Scientist: The target is the thiol-disulfide oxidoreductase DCC from Gammaproteobacteria: MGNNNKKTIKVYYNSACPVCNAGIKNQKSKMANCEIDWKDVHTQLGIHNEVSPDLEFVRKRLHAVNEKGEIKVGIEAFEVIWRHSPNEHWKAKLISLPIIKQISIFLYNTFAWFLYKWNLRKHHW

The starting binder is a nanobody: DVQLQASGGGSVQAGGSLRLSCVASQNIADFSEVGWYRQVPGSQRERVALIAGEYKDYAGSVEGRFTISRDNAKNSIYLQMNNLKPEDSAVYYCRAFRKTEYWGQGTQVTVSS

Computed backbone of the complex, before any changes:
């Protein structure tokens, strides 16, 4: 009895942010595309409503839907992506450790805040 | 089916404080996003504050004055509103999101000069 139940995970990103878009393009190059549905909230109007009614919040933080259909935000969204990247499973395990997770959350939130402010100053959307 | 019960509204003079509470019928830890919105008659609902995972976000007009929090053990979401201004008068709604959004019935906040 072979059970090969593939679950497509979904990742919601903002291509209007050049740094974010470049990071997503790099991540796509590391992975088989069969398990990830990459959704661009900049070009696909209204698609953000699948994970949040607040488009600006989806622009501020990465969102993903895992294989169980659960919505994950920020570092937890990165964990979902890295679990599905062949050579990055170790990153997913590392950020799952309690202390490392908290440090990662702090660093990510700081970086994302600066990046969001920079994007607004540059009028990328 | 998820039900949200909002409470804690009332009338207060400018500069005063109120604490809004929202109790959910199910485990709020399972929601990807919880928050507070407000609406003045004739306007669209606007975001006041939200929590998603470890992230909190506030509208610019309330930053530094309002604090959102959640207590997963009590299935409750709170909004501490300090230094209230007449422009904060509105109906405040709690919201929870898990694939779809769920709204509370709203609680009226009235700030007099």
């Amino acid at each position: 009895m072979g059970n090969n139940n593939k679950k497509t995970i979904k990742v919601y990103y903002n291509s209007a942010c050049p740094v974010c878009n470049a990071g997503i393009k790099n991540q796509k190059s590391k992975m088989a595309n069969c398990e990830i549905d990459w959704k661009d909230v900049h070009t696909q109007l209204g698609i953000h409503n699948e994970v949040s009614p607040d488009l600006e919040f989806v622009r501020k933080r990465l969102h993903a839907v895992n294989e169980k259909g659960e919505i994950k935000v920020g570092i937890e969204a990165f964990e979902v992506i890295w679990r599905h990247s062949p050579n990055e499973h170790w990153k997913a395990k590392l950020i799952s450790l309690p202390i490392i997770k908290q440090i990662s959350i702090f660093l990510y939130n700081t970086f994302a805040w600066f990046l969001y402010k920079w994007n607004l100053r540059k009028h990328h959307w | 089916d998820v039900q949200l019960q909002a409470s804690g509204g009332g009338s207060v003079q400018a500069g005063g404080s109120l604490r809004l509470s929202c109790v959910a019928s199910q485990n709020i830890a399972d929601f990807s996003e919880v928050g507070w919105y407000r609406q003045v008659p004739g306007s669209q609902r606007e975001r006041v504050a939200l929590i998603a995972g470890e992230y909190k976000d506030y509208a610019g007009s309330v930053e530094g004055r309002f604090t959102i929090s959640r207590d997963n053990a009590k299935n409750s979401i709170y909004l501490q509103m300090n230094n209230l201004k007449p422009e904060d008068s509105a109906v405040y709604y709690c919201r929870a999101f898990r694939k779809t959004e769920y709204w509370g019935q709203g609680t009226q906040v009235t700030v007099s000069s």

Numbering each chain sequentially, where do they meet?

Colleague: The binder's CDR1 and CDR3 cover target residues E50 to P53 and I71, while CDR2 lies against target F57, K60, R61 and I105. All structures and outcomes here are computed predictions, not measurements.

Scientist: Is predicted binding preserved, improved or reduced following F97->W?

Colleague: Reduced. This CDR3 phenylalanine rests against target E50 to P53 and I71. Tryptophan loses S52 and P53, and binder E33 loses its hydrogen bond to target S52. New framework contacts apparently don't compensate.

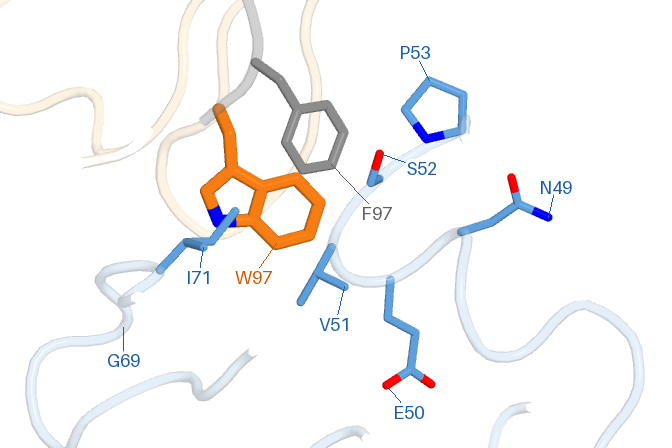
F97->W, old side chain gray and new orange, with target E50 to P53 and I71 in blue. Here and below, any dashes link polar atoms that lie close in one sampled model; the description keeps to bonds found in a majority of the models.

Scientist: Does F97->E leave the target bound more firmly than the starting design does?

Colleague: No, far less firmly, by prediction. No reliable pose emerges. Glutamate may be a poor partner for the target's nonpolar V51 and I71 and acidic E50.

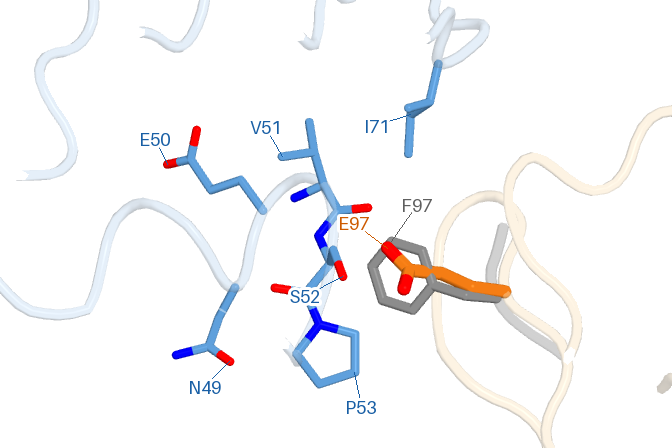
F97->E, overlaid on the earlier pose, near target E50, V51 and I71.

Scientist: Up, down or flat: modelled binding after S32->D/Y55->L/D57->S?

Colleague: Far down. The original residues touch target I71, F57 and R61, and form a salt bridge with K60. The variant can't be placed confidently, and no single replacement can be blamed.

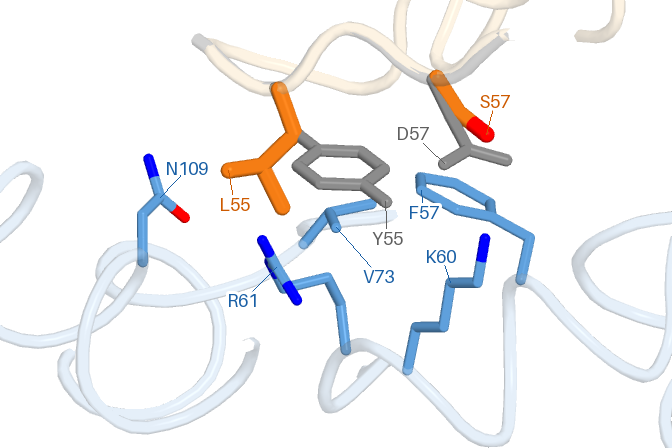
Y55->L/D57->S, overlaid on the earlier pose, near target F57, K60 and R61.

Scientist: Does G53->Q preserve, improve or reduce predicted binding?

Colleague: It improves it, giving the best design so far. Glycine makes no steady contact from this CDR2 position. Glutamine lies against target K72 and V73 and hydrogen-bonds to the backbone of I71 and V73, a natural use for an amide.

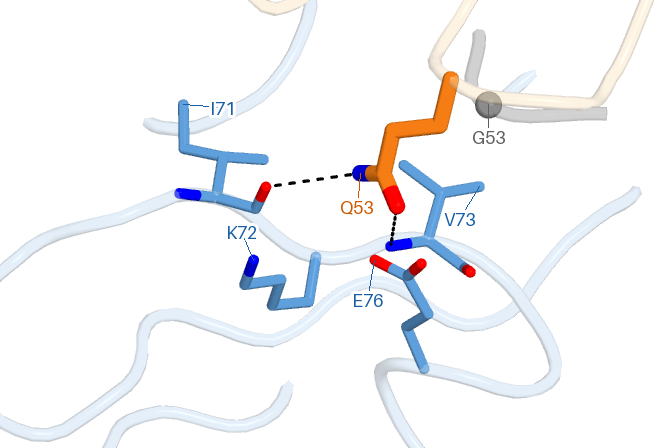
G53->Q beside target I71, K72 and V73.

Scientist: I'm curious whether adding L50->G/Y55->D/F97->D holds the target more firmly.

Colleague: No, far less firmly in the prediction, with no dependable pose. Beforehand, binder L50 touches target D54 and F57, binder F97 covers the target's E50 to P53, and binder Y55 reaches target R61, V73, G74, I105, Y108 and N109. Stripping three largely hydrophobic side chains probably undoes that packing.

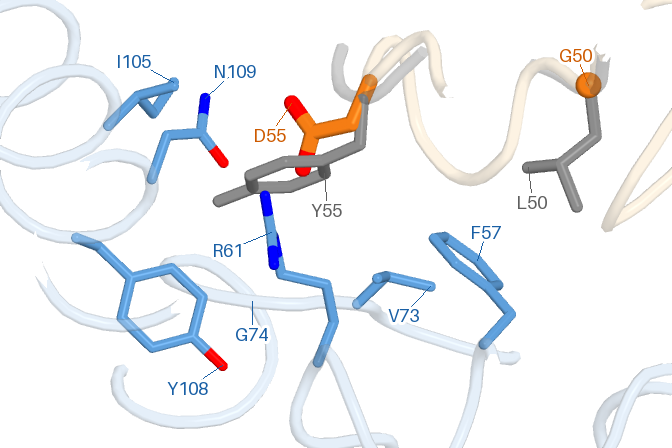
L50->G/Y55->D, overlaid on the earlier pose, near target F57, R61 and Y108.

Scientist: Is expected binding up, down or flat after S32->N/E33->Q/F97->W?

Colleague: Up, so all three join G53->Q in the best design so far. In CDR1, N32 still touches target I71, while Q33 keeps the hydrogen bond to target S52 and adds P53. Binder W97 covers target V51, S52, P53 and I71. Since tryptophan alone hurts the starting design, its value seems to depend on its neighbours.

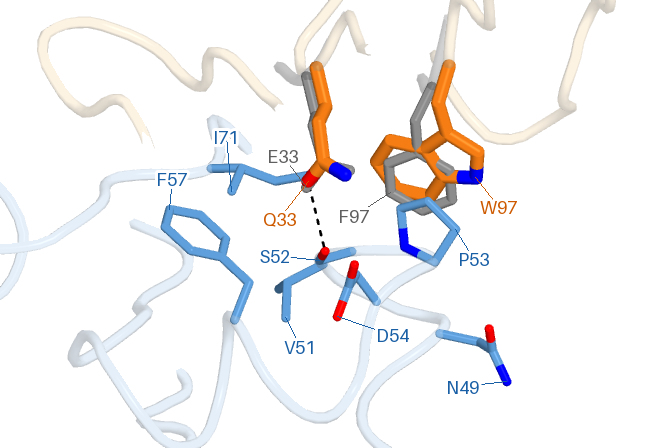
E33->Q/F97->W beside target V51, S52, P53 and I71.

Scientist: Is modelled binding preserved, improved or reduced following Q53->A?

Colleague: Preserved, and glutamine stays. Alanine loses both backbone hydrogen bonds and only grazes target V73. Those bonds therefore look dispensable, and the earlier gain may come from replacing a flexible glycine.

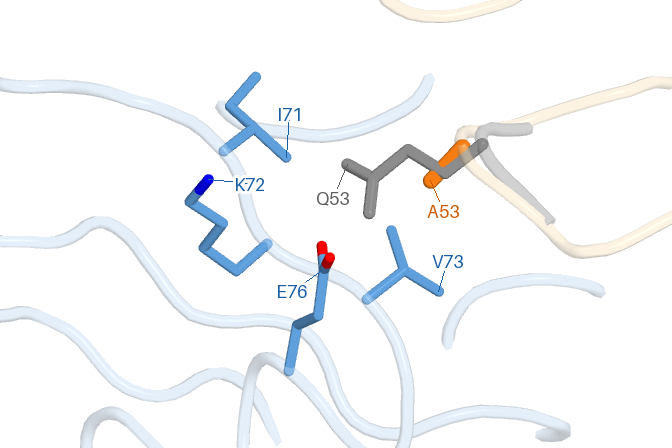
Q53->A near target I71, K72 and V73.

Scientist: Would Q33->I be expected to bind more firmly than the best design so far?

Colleague: No, much less firmly, and its placement is uncertain. Isoleucine's branched hydrocarbon can't hydrogen-bond to target S52 as glutamate and glutamine do, which may explain the loss.

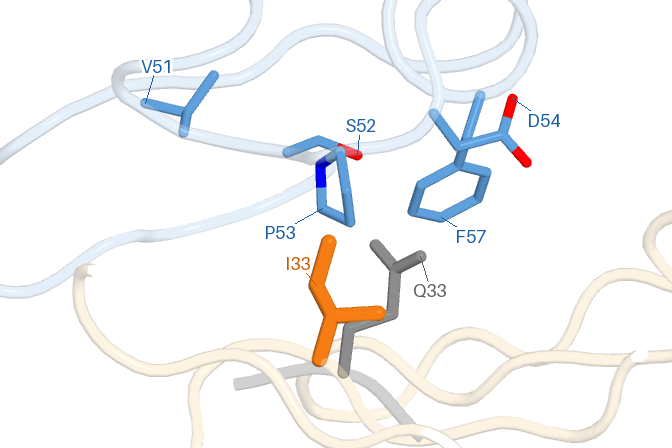
Q33->I near target S52 and P53.

Scientist: Up, down or flat for predicted binding after Y55->N?

Colleague: Down. Tyrosine fits among target F57, R61, V73, G74, I105, Y108 and N109 and hydrogen-bonds to the I75 backbone. Asparagine, presumably too short, keeps only V73, and binder Q53 loses part of its grip too.

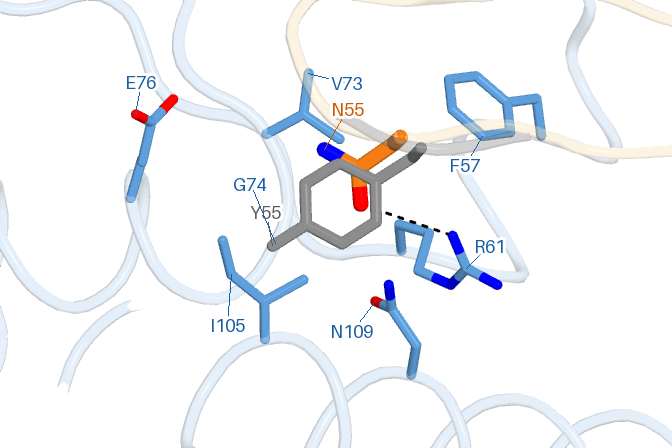
Y55->N among target F57, R61, V73 and I105.

Scientist: Does K56->T preserve, improve or reduce computed binding?

Colleague: It preserves it, and lysine stays. Neither residue steadily touches the target from this CDR2 position, which probably explains the tolerance.

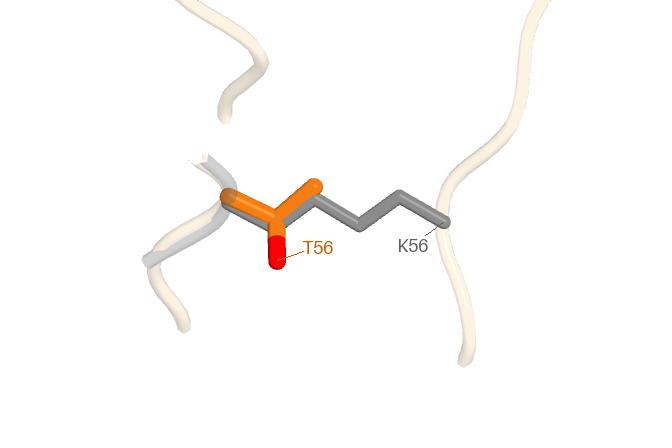
K56->T, with no target residue close enough to draw.

Scientist: I wonder whether D57->N gives a firmer hold.

Colleague: No, a much weaker one is predicted. Asparagine still rests against target F57 and K60, but the salt bridge to K60 disappears. With shape nearly unchanged, this round suggests the negative charge matters.

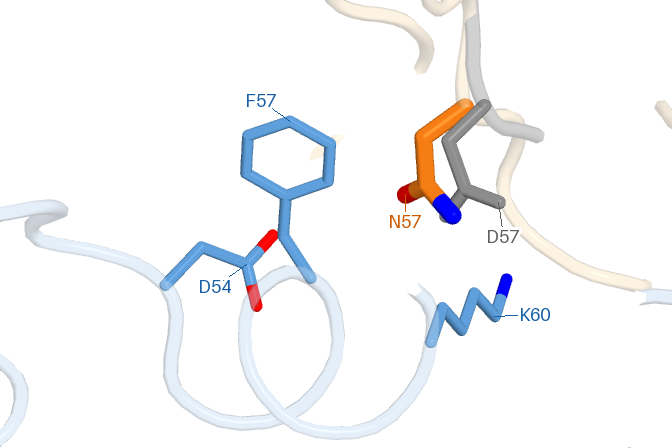
D57->N beside target F57 and K60.

Scientist: And after W97->F, is modelled binding up, down or flat?

Colleague: Sharply down. Phenylalanine keeps target V51, S52 and P53 but loses I71, and binder Y55 loses target Y108. This reversal isolates tryptophan's contribution: with the present neighbours, its larger ring seems to span the patch better.

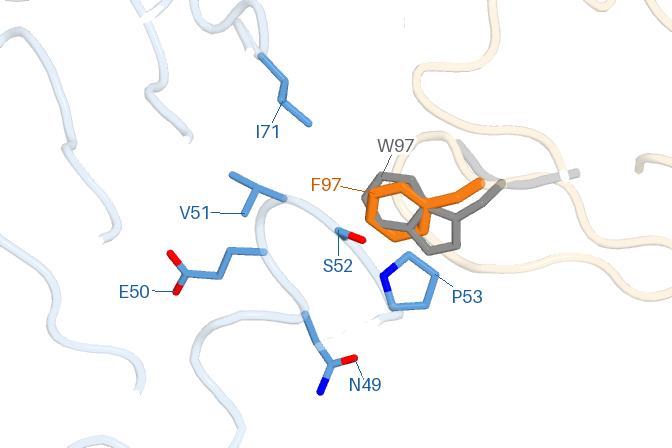
W97->F near target V51, P53 and I71.

Scientist: Is predicted binding preserved, improved or reduced following A29->S/E54->Q/T100->V?

Colleague: Preserved, and none is carried forward. Binder positions 29 and 100 make no steady contact either way. At binder 54, glutamine keeps target I105 but gives up a salt bridge to K101 and a hydrogen bond to Q102. Relieving repulsion from target E76 may offset that.

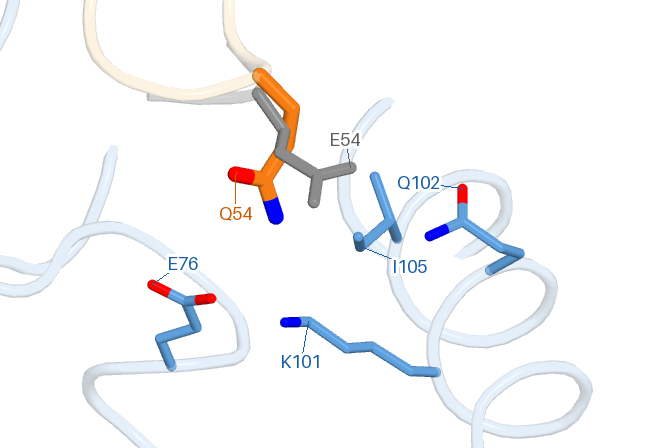
E54->Q near target E76, K101, Q102 and I105.

Scientist: Does N32->M/Q53->N/W97->Y leave the target bound more firmly?

Colleague: No, far less firmly, as computed, with no trustworthy pose. All three original residues contact target I71, so the fit around that strand may suffer, though their effects can't be separated.

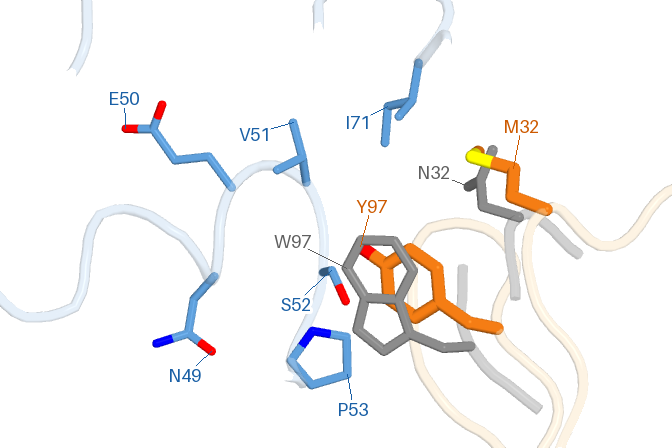
N32->M/W97->Y near target V51, P53 and I71.

Scientist: Up, down or flat: expected binding after N32->F/Y55->R/D57->P?

Colleague: Far down, and the pose is unresolved. Plausibly, arginine repels target R61, while proline removes the charge paired with target K60 and constrains the binder's backbone. Phenylalanine's share is unknown.

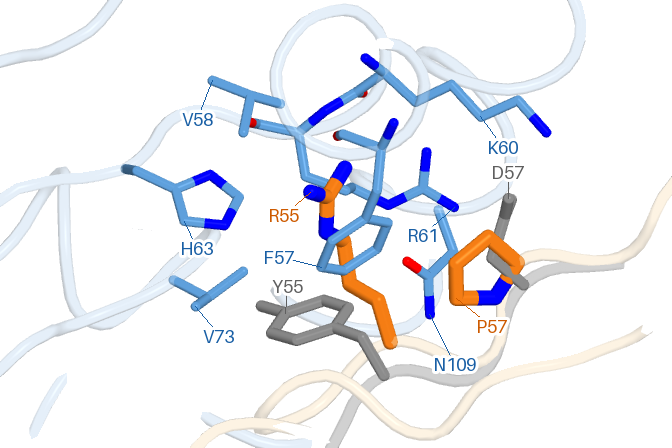
Y55->R/D57->P, overlaid on the earlier pose, near target F57, K60 and R61.

Scientist: Does E54->G preserve, improve or reduce modelled binding?

Colleague: It reduces it. Glycine loses every steady contact, including the one with target I105 that glutamine retains. That packing, or a less flexible loop, may matter more than charge here.

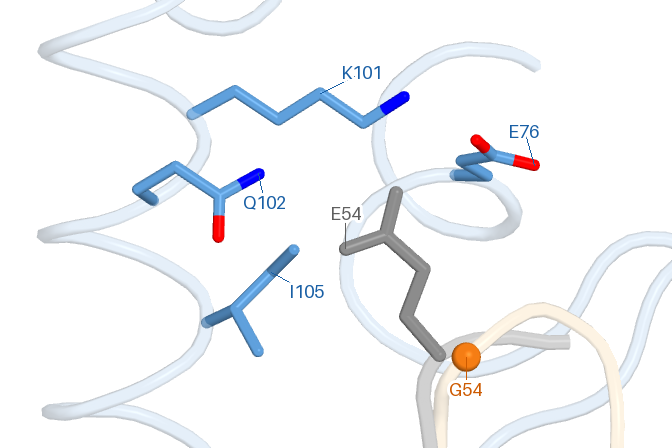
E54->G near target K101, Q102 and I105.

Scientist: I'm curious whether Q33->L/Y58->S/R95->T is predicted to bind more firmly.

Colleague: No, much less firmly, without a convincing pose. Binder Q33 and R95 both lean on target P53, while binder Y58 only brushes target K60. Leucine, like isoleucine, can't hydrogen-bond to target S52, but this round doesn't isolate that.

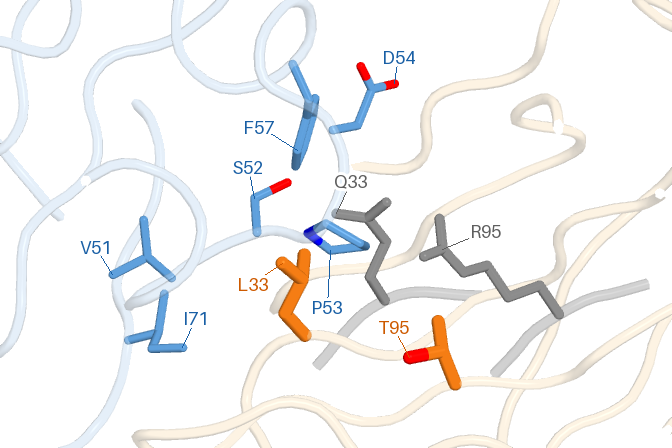
Q33->L/R95->T near target S52, P53 and D54.

Scientist: Is computed binding up, down or flat after Y55->L?

Colleague: Down. Leucine keeps target F57 and R61 but loses the rest of tyrosine's contacts, including the I75 backbone bond. Binder L50 and Q53 also lose some packing, although W97 gains target E50. Hydrophobicity alone seems insufficient.

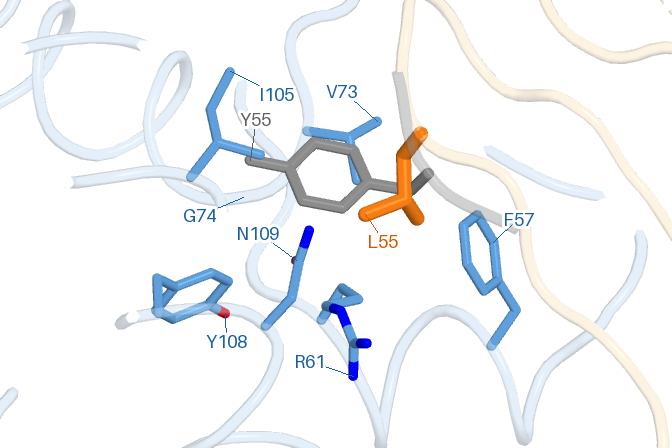
Y55->L among target F57, R61, V73 and Y108.

Scientist: Is predicted binding preserved, improved or reduced following Y55->S?

Colleague: Reduced. Serine merely skims target F57 and V73, and binder L50 and Q53 again lose contacts. A hydroxyl apparently does little without the ring's reach.

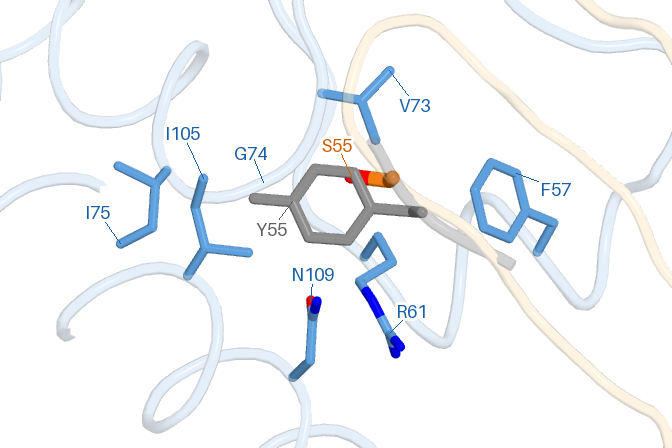
Y55->S near target F57, V73 and I75.

Scientist: Which design is best overall?

Colleague: The one carrying S32->N/E33->Q/G53->Q/F97->W: DVQLQASGGGSVQAGGSLRLSCVASQNIADFNQVGWYRQVPGSQRERVALIAQEYKDYAGSVEGRFTISRDNAKNSIYLQMNNLKPEDSAVYYCRAWRKTEYWGQGTQVTVSS

It is predicted to bind far better than the start, with moderate confidence in its interface.

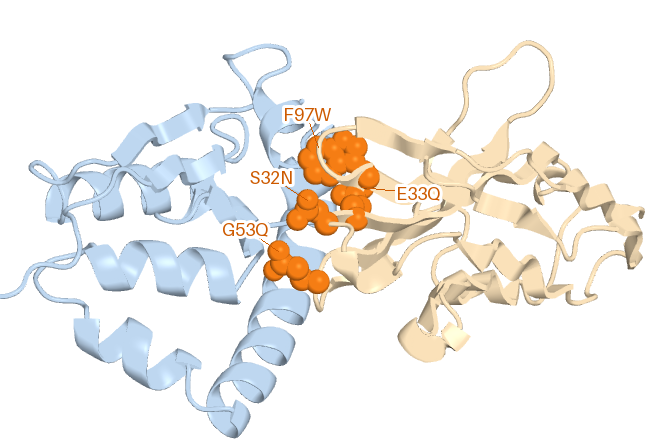
The final complex, target pale blue and binder pale orange, with side chains changed from the start as orange spheres.

Scientist: So what does this target want from a binder?

Colleague: The predictions favor two large aromatics: tyrosine at binder 55, reaching from target F57 to Y108 and bonding to the I75 backbone, and tryptophan at binder 97, spanning target P53 and I71 when accompanied by the other retained replacements. They also favor a negative charge at binder 57 for target K60, and a polar side chain such as glutamine at binder 33 for target S52.

Binder 53 accepts glutamine or alanine, 54 appears to accept glutamate or glutamine, and 29, 56 and 100 tolerate the replacements tried. The predictions argue against glycine at 53 or 54, aliphatic side chains at 33, smaller residues at 55, a neutral residue at 57 and an acid at 97.